Designing a nanobody against adenosylmethionine-8-amino-7-oxononanoate aminotransferase

The target is adenosylmethionine-8-amino-7-oxononanoate aminotransferase from Planctomycetota, possibly a single domain of it.

Target sequence: MAAKITGSVVDISPSGDLITDLTAERLVGIGHSEETKIVVDDEFETFGIYGPEHQQPEMTLIAILEDGQPLRLHLVSDSASMMLGVKKGAPVQVH

Starting nanobody, numbered sequentially along the chain: QVQLQESGGGLVQAGGSLRLSCAASERIVSLFSVGWFRQGPGKEREFAAAIFFRGDYTYYADSVKGRFTISRDNDKNTVYLQMNSLKPDDTAVYYCAANESFTGRSLTSEEEYDYWGQGTQVTVSS

In silico complex, binder last:
Amino acid sequence: MAAKITGSVVDISPSGDLITDLTAERLVGIGHSEETKIVVDDEFETFGIYGPEHQQPEMTLIAILEDGQPLRLHLVSDSASMMLGVKKGAPVQVH
Amino acid sequence: QVQLQESGGGLVQAGGSLRLSCAASERIVSLFSVGWFRQGPGKEREFAAAIFFRGDYTYYADSVKGRFTISRDNDKNTVYLQMNSLKPDDTAVYYCAANESFTGRSLTSEEEYDYWGQGTQVTVSS
């Protein structure tokens, strides 16, 4: 399945979140439903885009979009960067 | 398609140690993760520990953190669970489980793991 948009990991937060260059403006027109698939580093899949006040279980990889911030990949209660071995420059695809 | 076989279970006195092994039929470096779950008498099966091969990262449930250590030997296609300072509450059937890819579910959930061993009994006497 071809990606609707492609970005990359541009920074790693102190807590290990994968900060992308996928701003809200770039994501206009992409549905934020549970069927929206995000693929990190050509390997790691997650579904849906959440707000910062999500109720997801620990050790779940989720995509978060907050007002004024680009999309980030967050591992609930842990470090996405360390657990997945993902570094700056990794591709991020939204389908 | 991945077959897993646990070994190393047995009877041990409280305060003792055991090392469990989980042998895989395929190279473990090709897997996303191997985890250990356990089911005590009259209880639901619960997550204990996991190793993630992409980041060489380990994760432990609070109940075993500091006492259990998960490790691997790539040449033997085997993951180990070193269990120290064992307590009677650690009595359970221990299962190893694996997945080949990450699908977005919680990594402590049984549903994320597609392949399971038959289990090995650990009994900790007081």
């Amino acid at each position: 399945m071809a990606a609707k948009i492609t970005g990359s990991v541009v920074d790693i937060s102190p807590s290990g979140d994968l900060i992308t260059d996928l701003t809200a403006e770039r994501l206009v027109g992409i549905g934020h439903s549970e069927e929206t698939k995000i693929v990190v580093d050509d390997e790691f899949e997650t579904f849906g885009i959440y707000g910062p006040e999500h109720q997801q279980p620990e050790m779940t990889l989720i995509a978060i979009l907050e007002d004024g911030q680009p999309l980030r990949l967050h591992l609930v209660s842990d470090s996405a960067s360390m657990m997945l071995g993902v570094k700056k420059g990794a591709p991020v695809q939204v389908h | 398609q991945v077959q897993l076989q646990e070994s190393g279970g047995g009877l041990v006195q409280a305060g003792g140690s055991l090392r469990l092994s989980c042998a895989a039929s395929e190279r473990i470096v090709s897997l996303f993760s191997v985890g250990w779950f356990r089911q005590g008498p009259g209880k639901e099966r619960e997550f204990a520990a996991a190793i993630f091969f992409r980041g060489d990262y380990t994760y432990y449930a609070d109940s075993v953190k500091g006492r259990f250590t998960i490790s691997r030997d790539n040449d033997k296609n085997t993951v180990y669970l070193q269990m120290n300072s064992l307590k009677p509450d650690d009595t359970a059937v221990y299962y190893c489980a694996a997945n080949e890819s990450f699908t977005g579910r919680s990594l402590t959930s049984e549903e994320e793991y597609d392949y399971w061993g038959q289990g090995t009994q650990v009994t900790v006497s007081s």

Every structure and outcome here comes from computed predictions of the interface, and none from measurement.

The starting nanobody serves as the reference, and the first variant is G55V+Y57V, in CDR2. G55 grazes target residues M82 to G85, while Y57 hydrogen-bonds to target D78 and rests against M82 and M83. The predicted effect is negative. Both valines touch only target M83. Valine has neither the reach nor the hydroxyl of tyrosine, so losing the D78 bond is a plausible cost, though G55V may contribute.

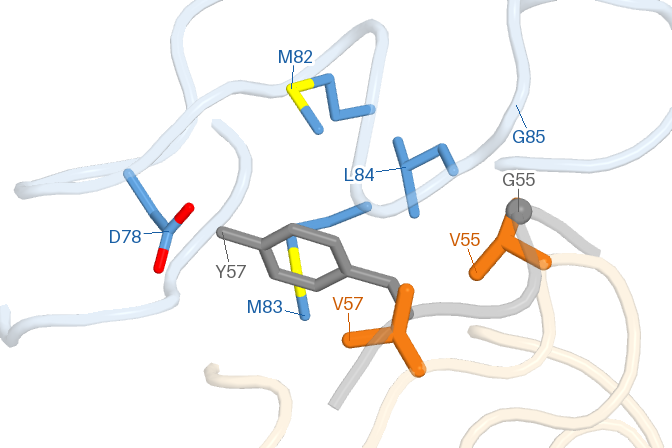
G55V+Y57V beside target D78 and M82 to G85, with old side chains gray, new ones orange and target residues blue. These views use one predicted model apiece and draw its polar contacts as dashes; the text goes by what most predictions agree on, which may be fewer bonds.

The next variant is R54W+Y57F+F102Y+T103F. R54 forms a salt bridge with target E43, Y57 bonds to target D78, F102 lies on target F44 and L61, and T103 skims target E45 and F47. Here the predicted effect is strongly negative, and the binder cannot be placed reliably. Removing both the arginine charge and the Y57 hydroxyl may be responsible, but there is no dependable structure to check.

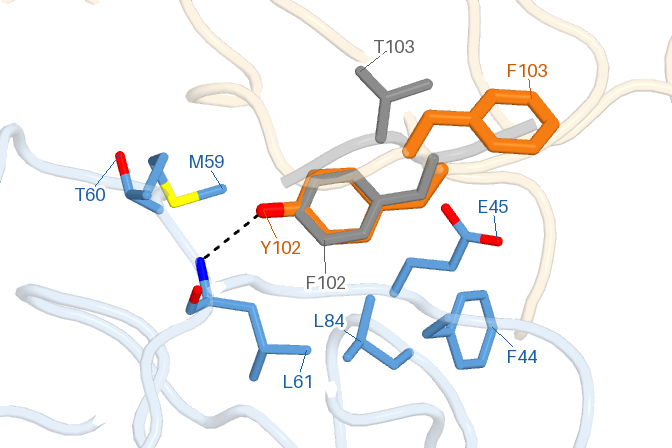
F102Y+T103F with target F44, E45 and M59 to L61.

L107F+T108Q alters CDR3. L107 touches target M59 and M83 and shares a backbone hydrogen bond with M59, on which T108 also rests. The pair has a negative predicted effect. F107 meets both methionines but lacks the backbone bond, Q108 only brushes target E58, and binder F52 and R54 lose packing. Polar glutamine may cover M59 poorly, although the replacements cannot be judged separately.

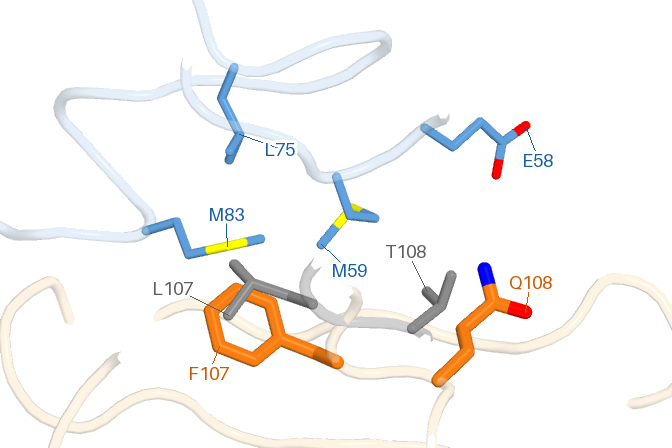
L107F+T108Q near target E58, M59, L75 and M83.

Consider F52Y+R54P+Y59W+S106T. F52 sits on target M59 and M83, R54 pairs with target E43, and Y59 and S106 hydrogen-bond to target E58. The predicted effect comes out negative. Y52 and W59 contact both methionines, P54 touches only target L84, T106 bonds to target T60, and binder R105 gains contacts. These additions apparently do not repay the lost links to the glutamates.

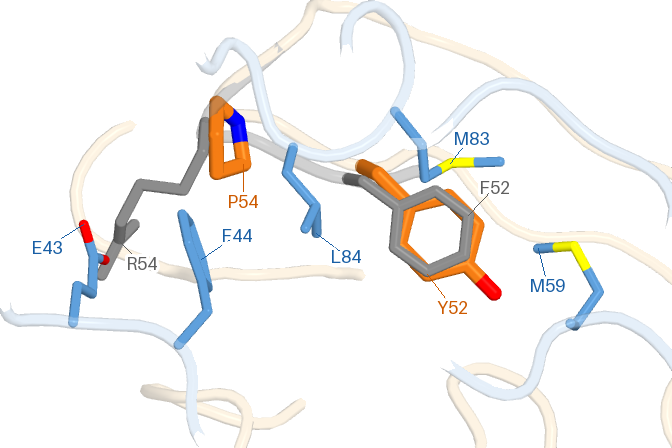
F52Y+R54P with target E43, F44, M59, M83 and L84.

F52W enlarges the ring that lies against target M59 and M83. On its own, it has a strongly negative predicted effect. Tryptophan keeps both partners and CDR3 gains contacts, but binder R54 no longer packs against target E43 and F44. The larger ring probably disturbs the seating of its neighbors.

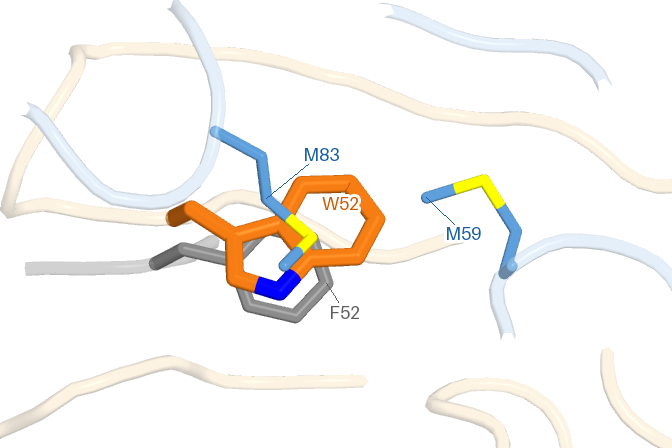
F52W against target M59 and M83.

F52L+Y59F+R105Y+S106Q involves F52 on the target methionines, Y59 and S106 bonded to target E58, and R105 at the fringe of target M59 and T60. The predicted effect is negative by a wide margin, with no trustworthy arrangement of the complex. Phenylalanine cannot make the hydroxyl bond of Y59, which is one possible cause among several.

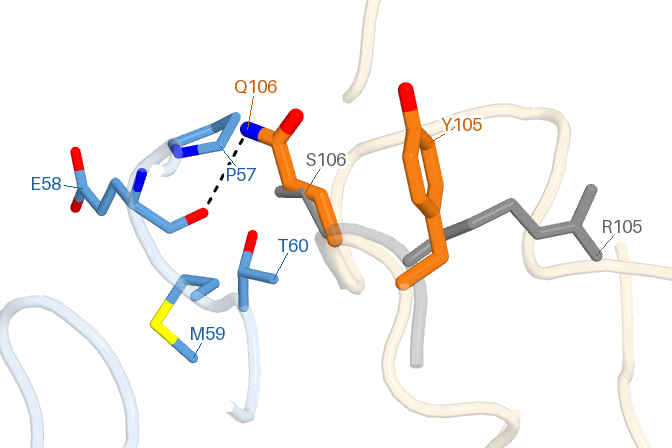
R105Y+S106Q along target P57 to T60.

In R54L+Y59W+G104E+L107I, the old residues link R54 to target E43, Y59 to target E58 and L107 to target M59, while G104 lightly touches target E45, T60 and L61. A strongly negative predicted effect follows, and the binder's position is again uncertain. Leucine cannot form the salt bridge, and a new glutamate near target E45 could add repulsion.

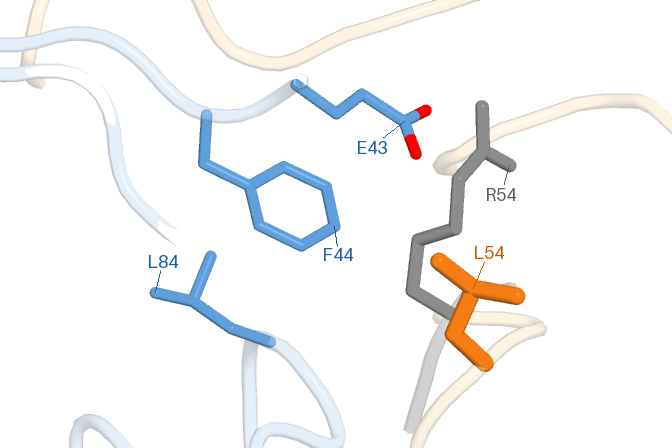
R54L beside target E43, F44 and L84.

G55A+Y57D+Y59L+L107N replaces the glycine bordering target M82 to G85, the tyrosines bonded to target D78 and E58, and the leucine on target M59 and M83. Its predicted effect is strongly negative. No reliable complex emerges, so chemistry offers only suggestions: aspartate may repel D78, and asparagine may suit the nonpolar methionines poorly.

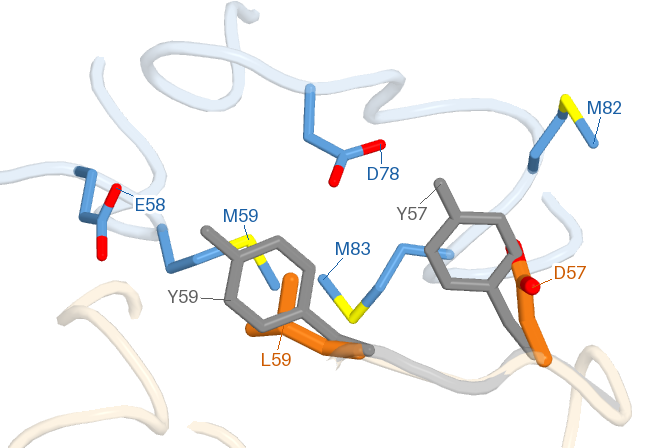
Y57D+Y59L, laid onto the earlier design's pose, near target E58, M59, D78, M82 and M83.

G55L adds a side chain where glycine makes only glancing contact with target M82 to G85. The predicted effect is neutral, and the reference stays. L55 rests on target M82 and G85, and binder R54, F102 and G104 gain interactions, but R54 loses packing against target E43. Gains and losses may cancel; added contacts do not guarantee a better design.

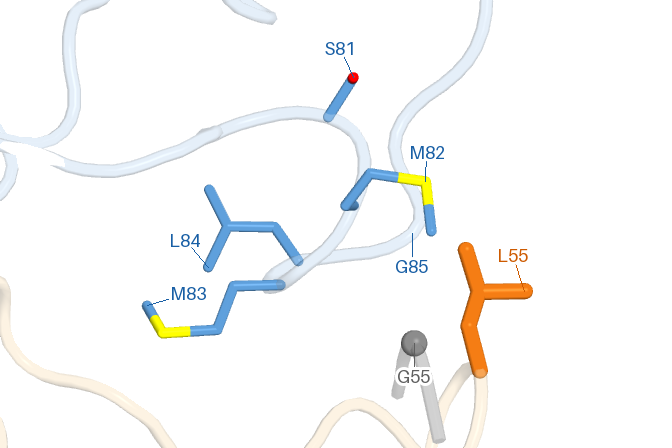
G55L alongside target S81 to G85.

R54A+Y59L changes the arginine on target E43, F44 and L84 and the tyrosine on target E58 and M59. The predicted effect is large and negative. A54 retains only target L84, and L59 only target M59. Some nonpolar contact survives while the bonds to both glutamates vanish, which suggests that those polar partners matter.

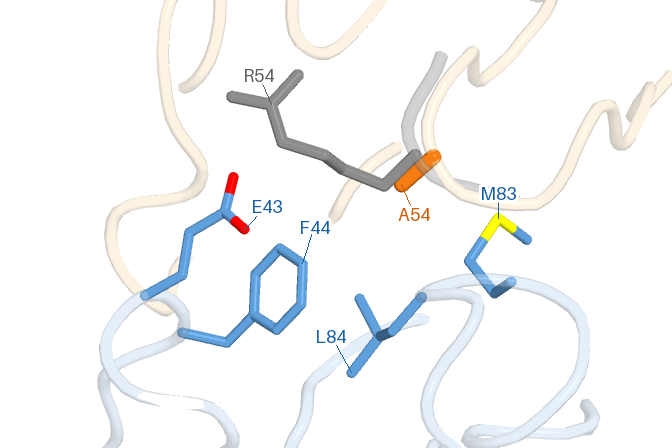
R54A with target E43, F44, M83 and L84.

T103S+T108I replaces one threonine that hardly reaches target E45 and F47 and another that lies on target M59. The predicted effect is positive, and this variant becomes the reference. S103 has no persistent contact, whereas I108 spans target E58 and M59. Binder F102 also gains target L84, and L107 gains target L75. Better coverage by the larger, nonpolar isoleucine is a likely explanation, but serine could help indirectly.

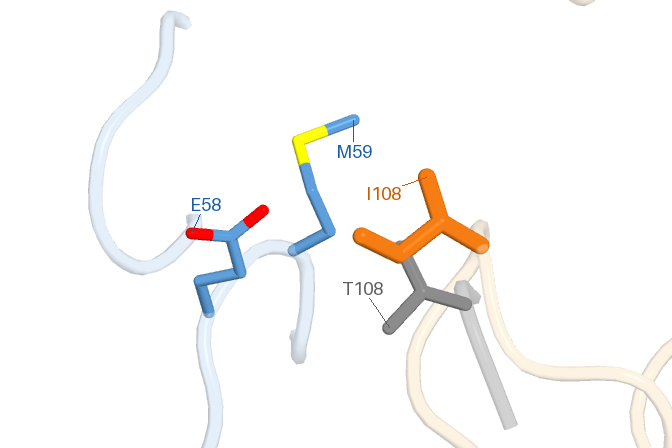
T108I against target E58 and M59.

G55N+Y57I returns to the glycine beside target M82 to G85 and the tyrosine on target D78, M82 and M83. Against the new reference, the predicted effect is negative. N55 hydrogen-bonds to the backbone of target M82, but I57 keeps only target M83. As with valine, a branched aliphatic side chain seems an incomplete substitute for Y57.

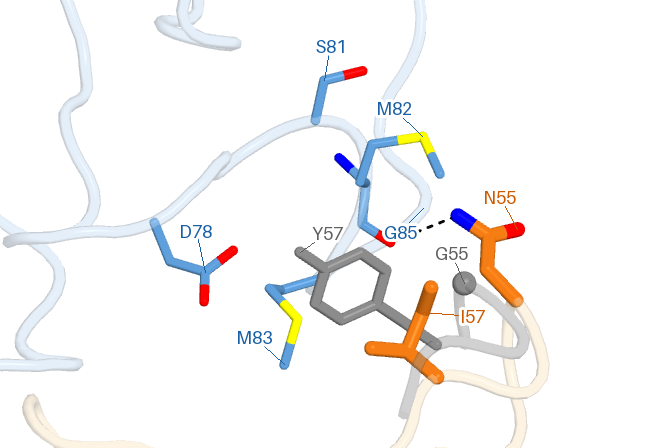
G55N+Y57I near target D78, M82, M83 and G85.

F52Q puts an amide in place of a ring that, in this reference, contacts target M83. The predicted effect is strongly negative. Q52 still touches M83 and bonds to its backbone, but binder R54 loses target L84 and L107 loses target L75. In these surroundings the ring may support nearby packing, though the contacts hardly explain so large a change.

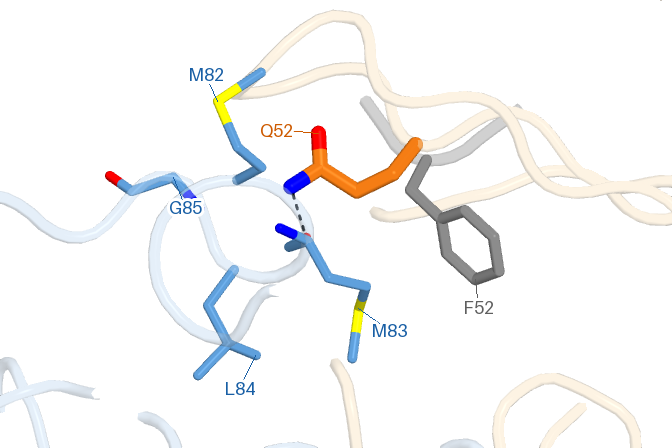
F52Q beside target M82 to G85.

Next comes F32L+R105G+L107F+Y113F. F32, in CDR1, touches target F44 and L84; R105 grazes target M59; L107 contacts target M59, L75 and M83; and Y113 has no lasting target contact. The combination has a positive predicted effect and is carried forward as the reference. L32 keeps only target F44, while F107 extends to target L84 and retains its backbone bond to M59. G105 touches the target lightly, F113 stays away, and binder S103 and G104 now bond to target E45.

Shrinking position 32 may complement enlarging position 107, and glycine may let CDR3 settle along the target strand. No single replacement can take the credit, particularly as L107F also appears in the less favorable L107F+T108Q.

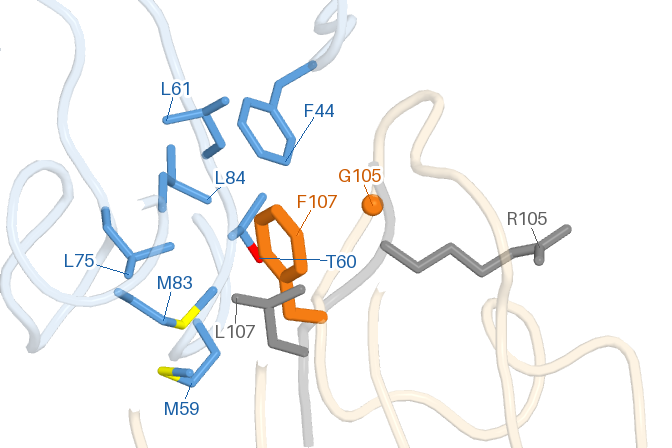
R105G+L107F with target F44, M59 to L61, L75, M83 and L84.

F52L+Y57W+S103Y+G105A acts on F52 at target M59 and M83, Y57 bonded to target D78, S103 bonded to target E45, and G105 skirting target M59 to L61. The predicted effect is sharply negative. L52 loses M59, W57 keeps its packing without the D78 bond, and Y103 and A105 make only faint contact. Bigger rings apparently do not compensate for the missing hydrogen bonds.

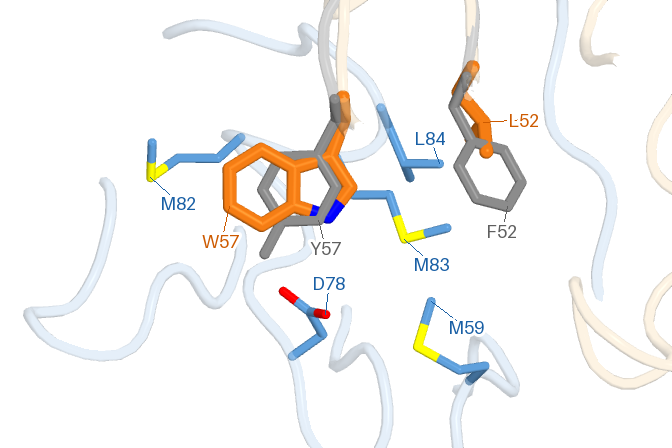
F52L+Y57W near target M59, D78 and M82 to L84.

L32I+I108Y changes the leucine on target F44 and the isoleucine on target E58 and M59. This gives a strongly negative predicted effect. I32 meets target E43 instead of F44, Y108 keeps the same partners, and binder F52 loses target M59. Trading an aromatic neighbor for a charged one may disfavor I32, and tyrosine may crowd the area around M59.

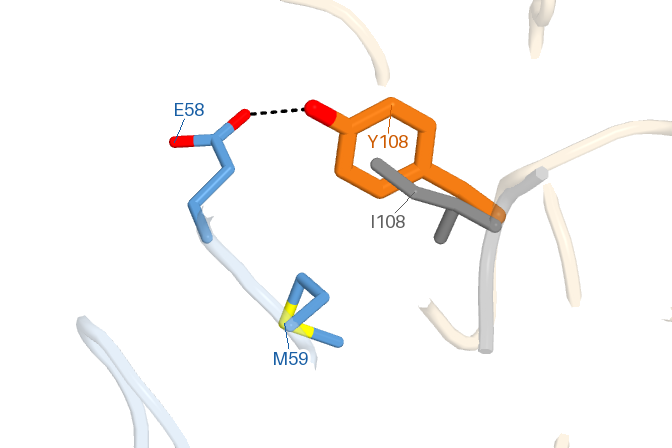
I108Y beside target E58 and M59.

Now take R54N+S103T+F107I+I108L. In this reference, R54 forms salt bridges with target D41 and E43, S103 bonds to target E45, F107 covers target M59, L75, M83 and L84, and I108 lies on target E58 and M59. The predicted effect is strongly negative. N54 exchanges the salt bridges for a bond to the target L84 backbone, T103 loses the E45 bond, I107 falls short of both target leucines, and L108 keeps its partners. Lost charge pairing and reduced nonpolar coverage probably add up.

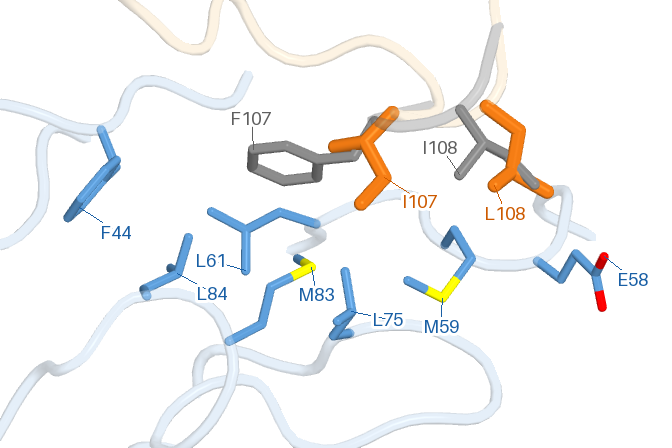
F107I+I108L with target E58, M59, L75, M83 and L84.

F52Q is tried again, now on the reference containing F32L+R105G+L107F+Y113F, where F52 touches target M59 and M83. This time the predicted effect is positive, and Q52 joins the reference. It contacts target M83 and bonds to its backbone as before, but also reaches target F44. Binder Y59 gains target M83 and gives up its bond to target E58, G105 forms a backbone bond with target L61, and F107 loses packing on target M59.

The same replacement thus has opposite effects in different backgrounds. Perhaps F107 now supplies the bulk that F52 once provided, leaving glutamine free to satisfy a polar backbone group.

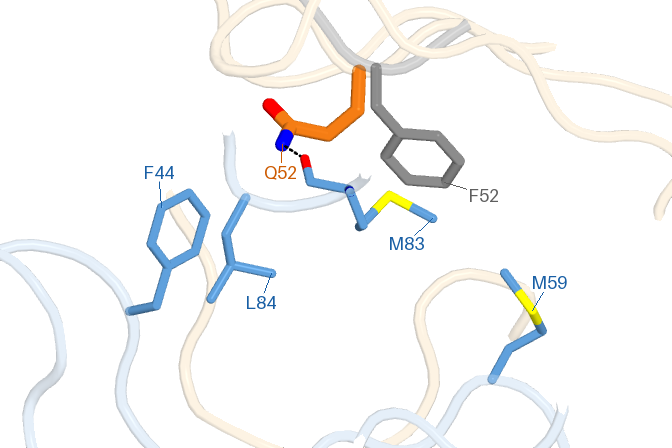
F52Q with target F44, M59, M83 and L84.

G55Y places a ring where glycine brushes target M82 to G85. Its predicted effect is negative. Y55 rests on target L84 and G85 and bonds to the G85 backbone, but binder Q52 loses packing on target M83, as does R54 on target F44. Since leucine is tolerated here in the starting design, the cost may lie in this particular ring displacing its present neighbors.

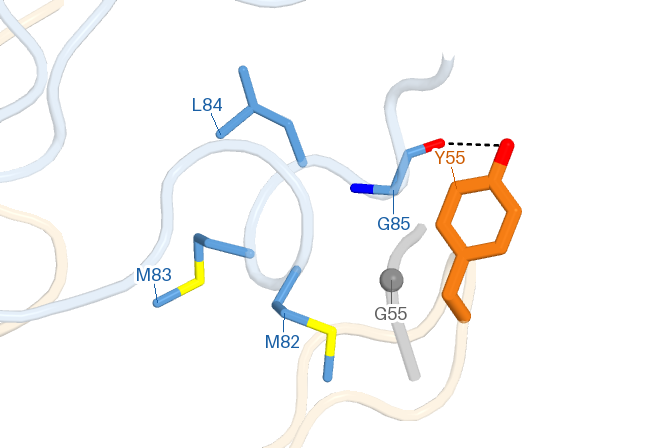
G55Y alongside target M82 to G85.

The best design overall carries F32L+F52Q+T103S+R105G+L107F+T108I+Y113F. Relative to the start, the predicted effect is strongly positive, and the interface is modelled with confidence.

Final nanobody: QVQLQESGGGLVQAGGSLRLSCAASERIVSLLSVGWFRQGPGKEREFAAAIQFRGDYTYYADSVKGRFTISRDNDKNTVYLQMNSLKPDDTAVYYCAANESFSGGSFISEEEFDYWGQGTQVTVSS

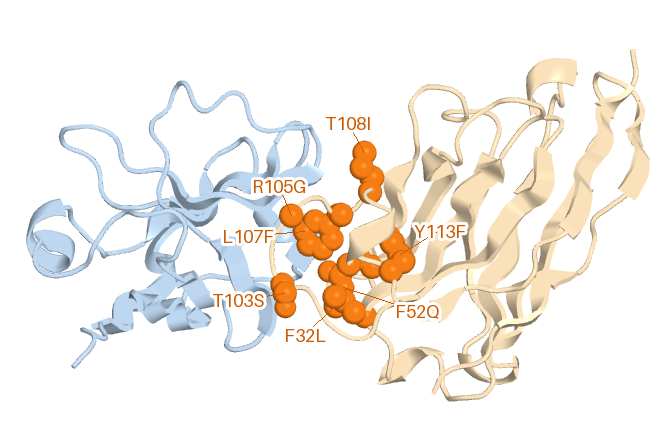
The whole final complex, with the target pale blue, the binder pale orange and side chains that differ from the start as orange spheres.

The predictions favor a binder that covers the target's nonpolar patch of F44, M59, L61, L75, M83 and L84 with well-fitted side chains. In the best design, aromatic Y59, F102 and F107 and aliphatic L32 and I108 do this work. Around them, the favored polar contacts are R54 with target E43, Y57 with target D78, and S106 with the target E58 backbone. Glycines at binder positions 104 and 105 make backbone bonds to target E45 and L61. Glutamine at 52, bonded to the target M83 backbone, is favored only after the set of replacements that includes L32 and F107.

The predictions disfavor variants that remove R54 or Y57, although neither is replaced in isolation. They also disfavor tryptophan at 52 and tyrosine at 55, where extra bulk appears to cost neighboring residues their packing against the target.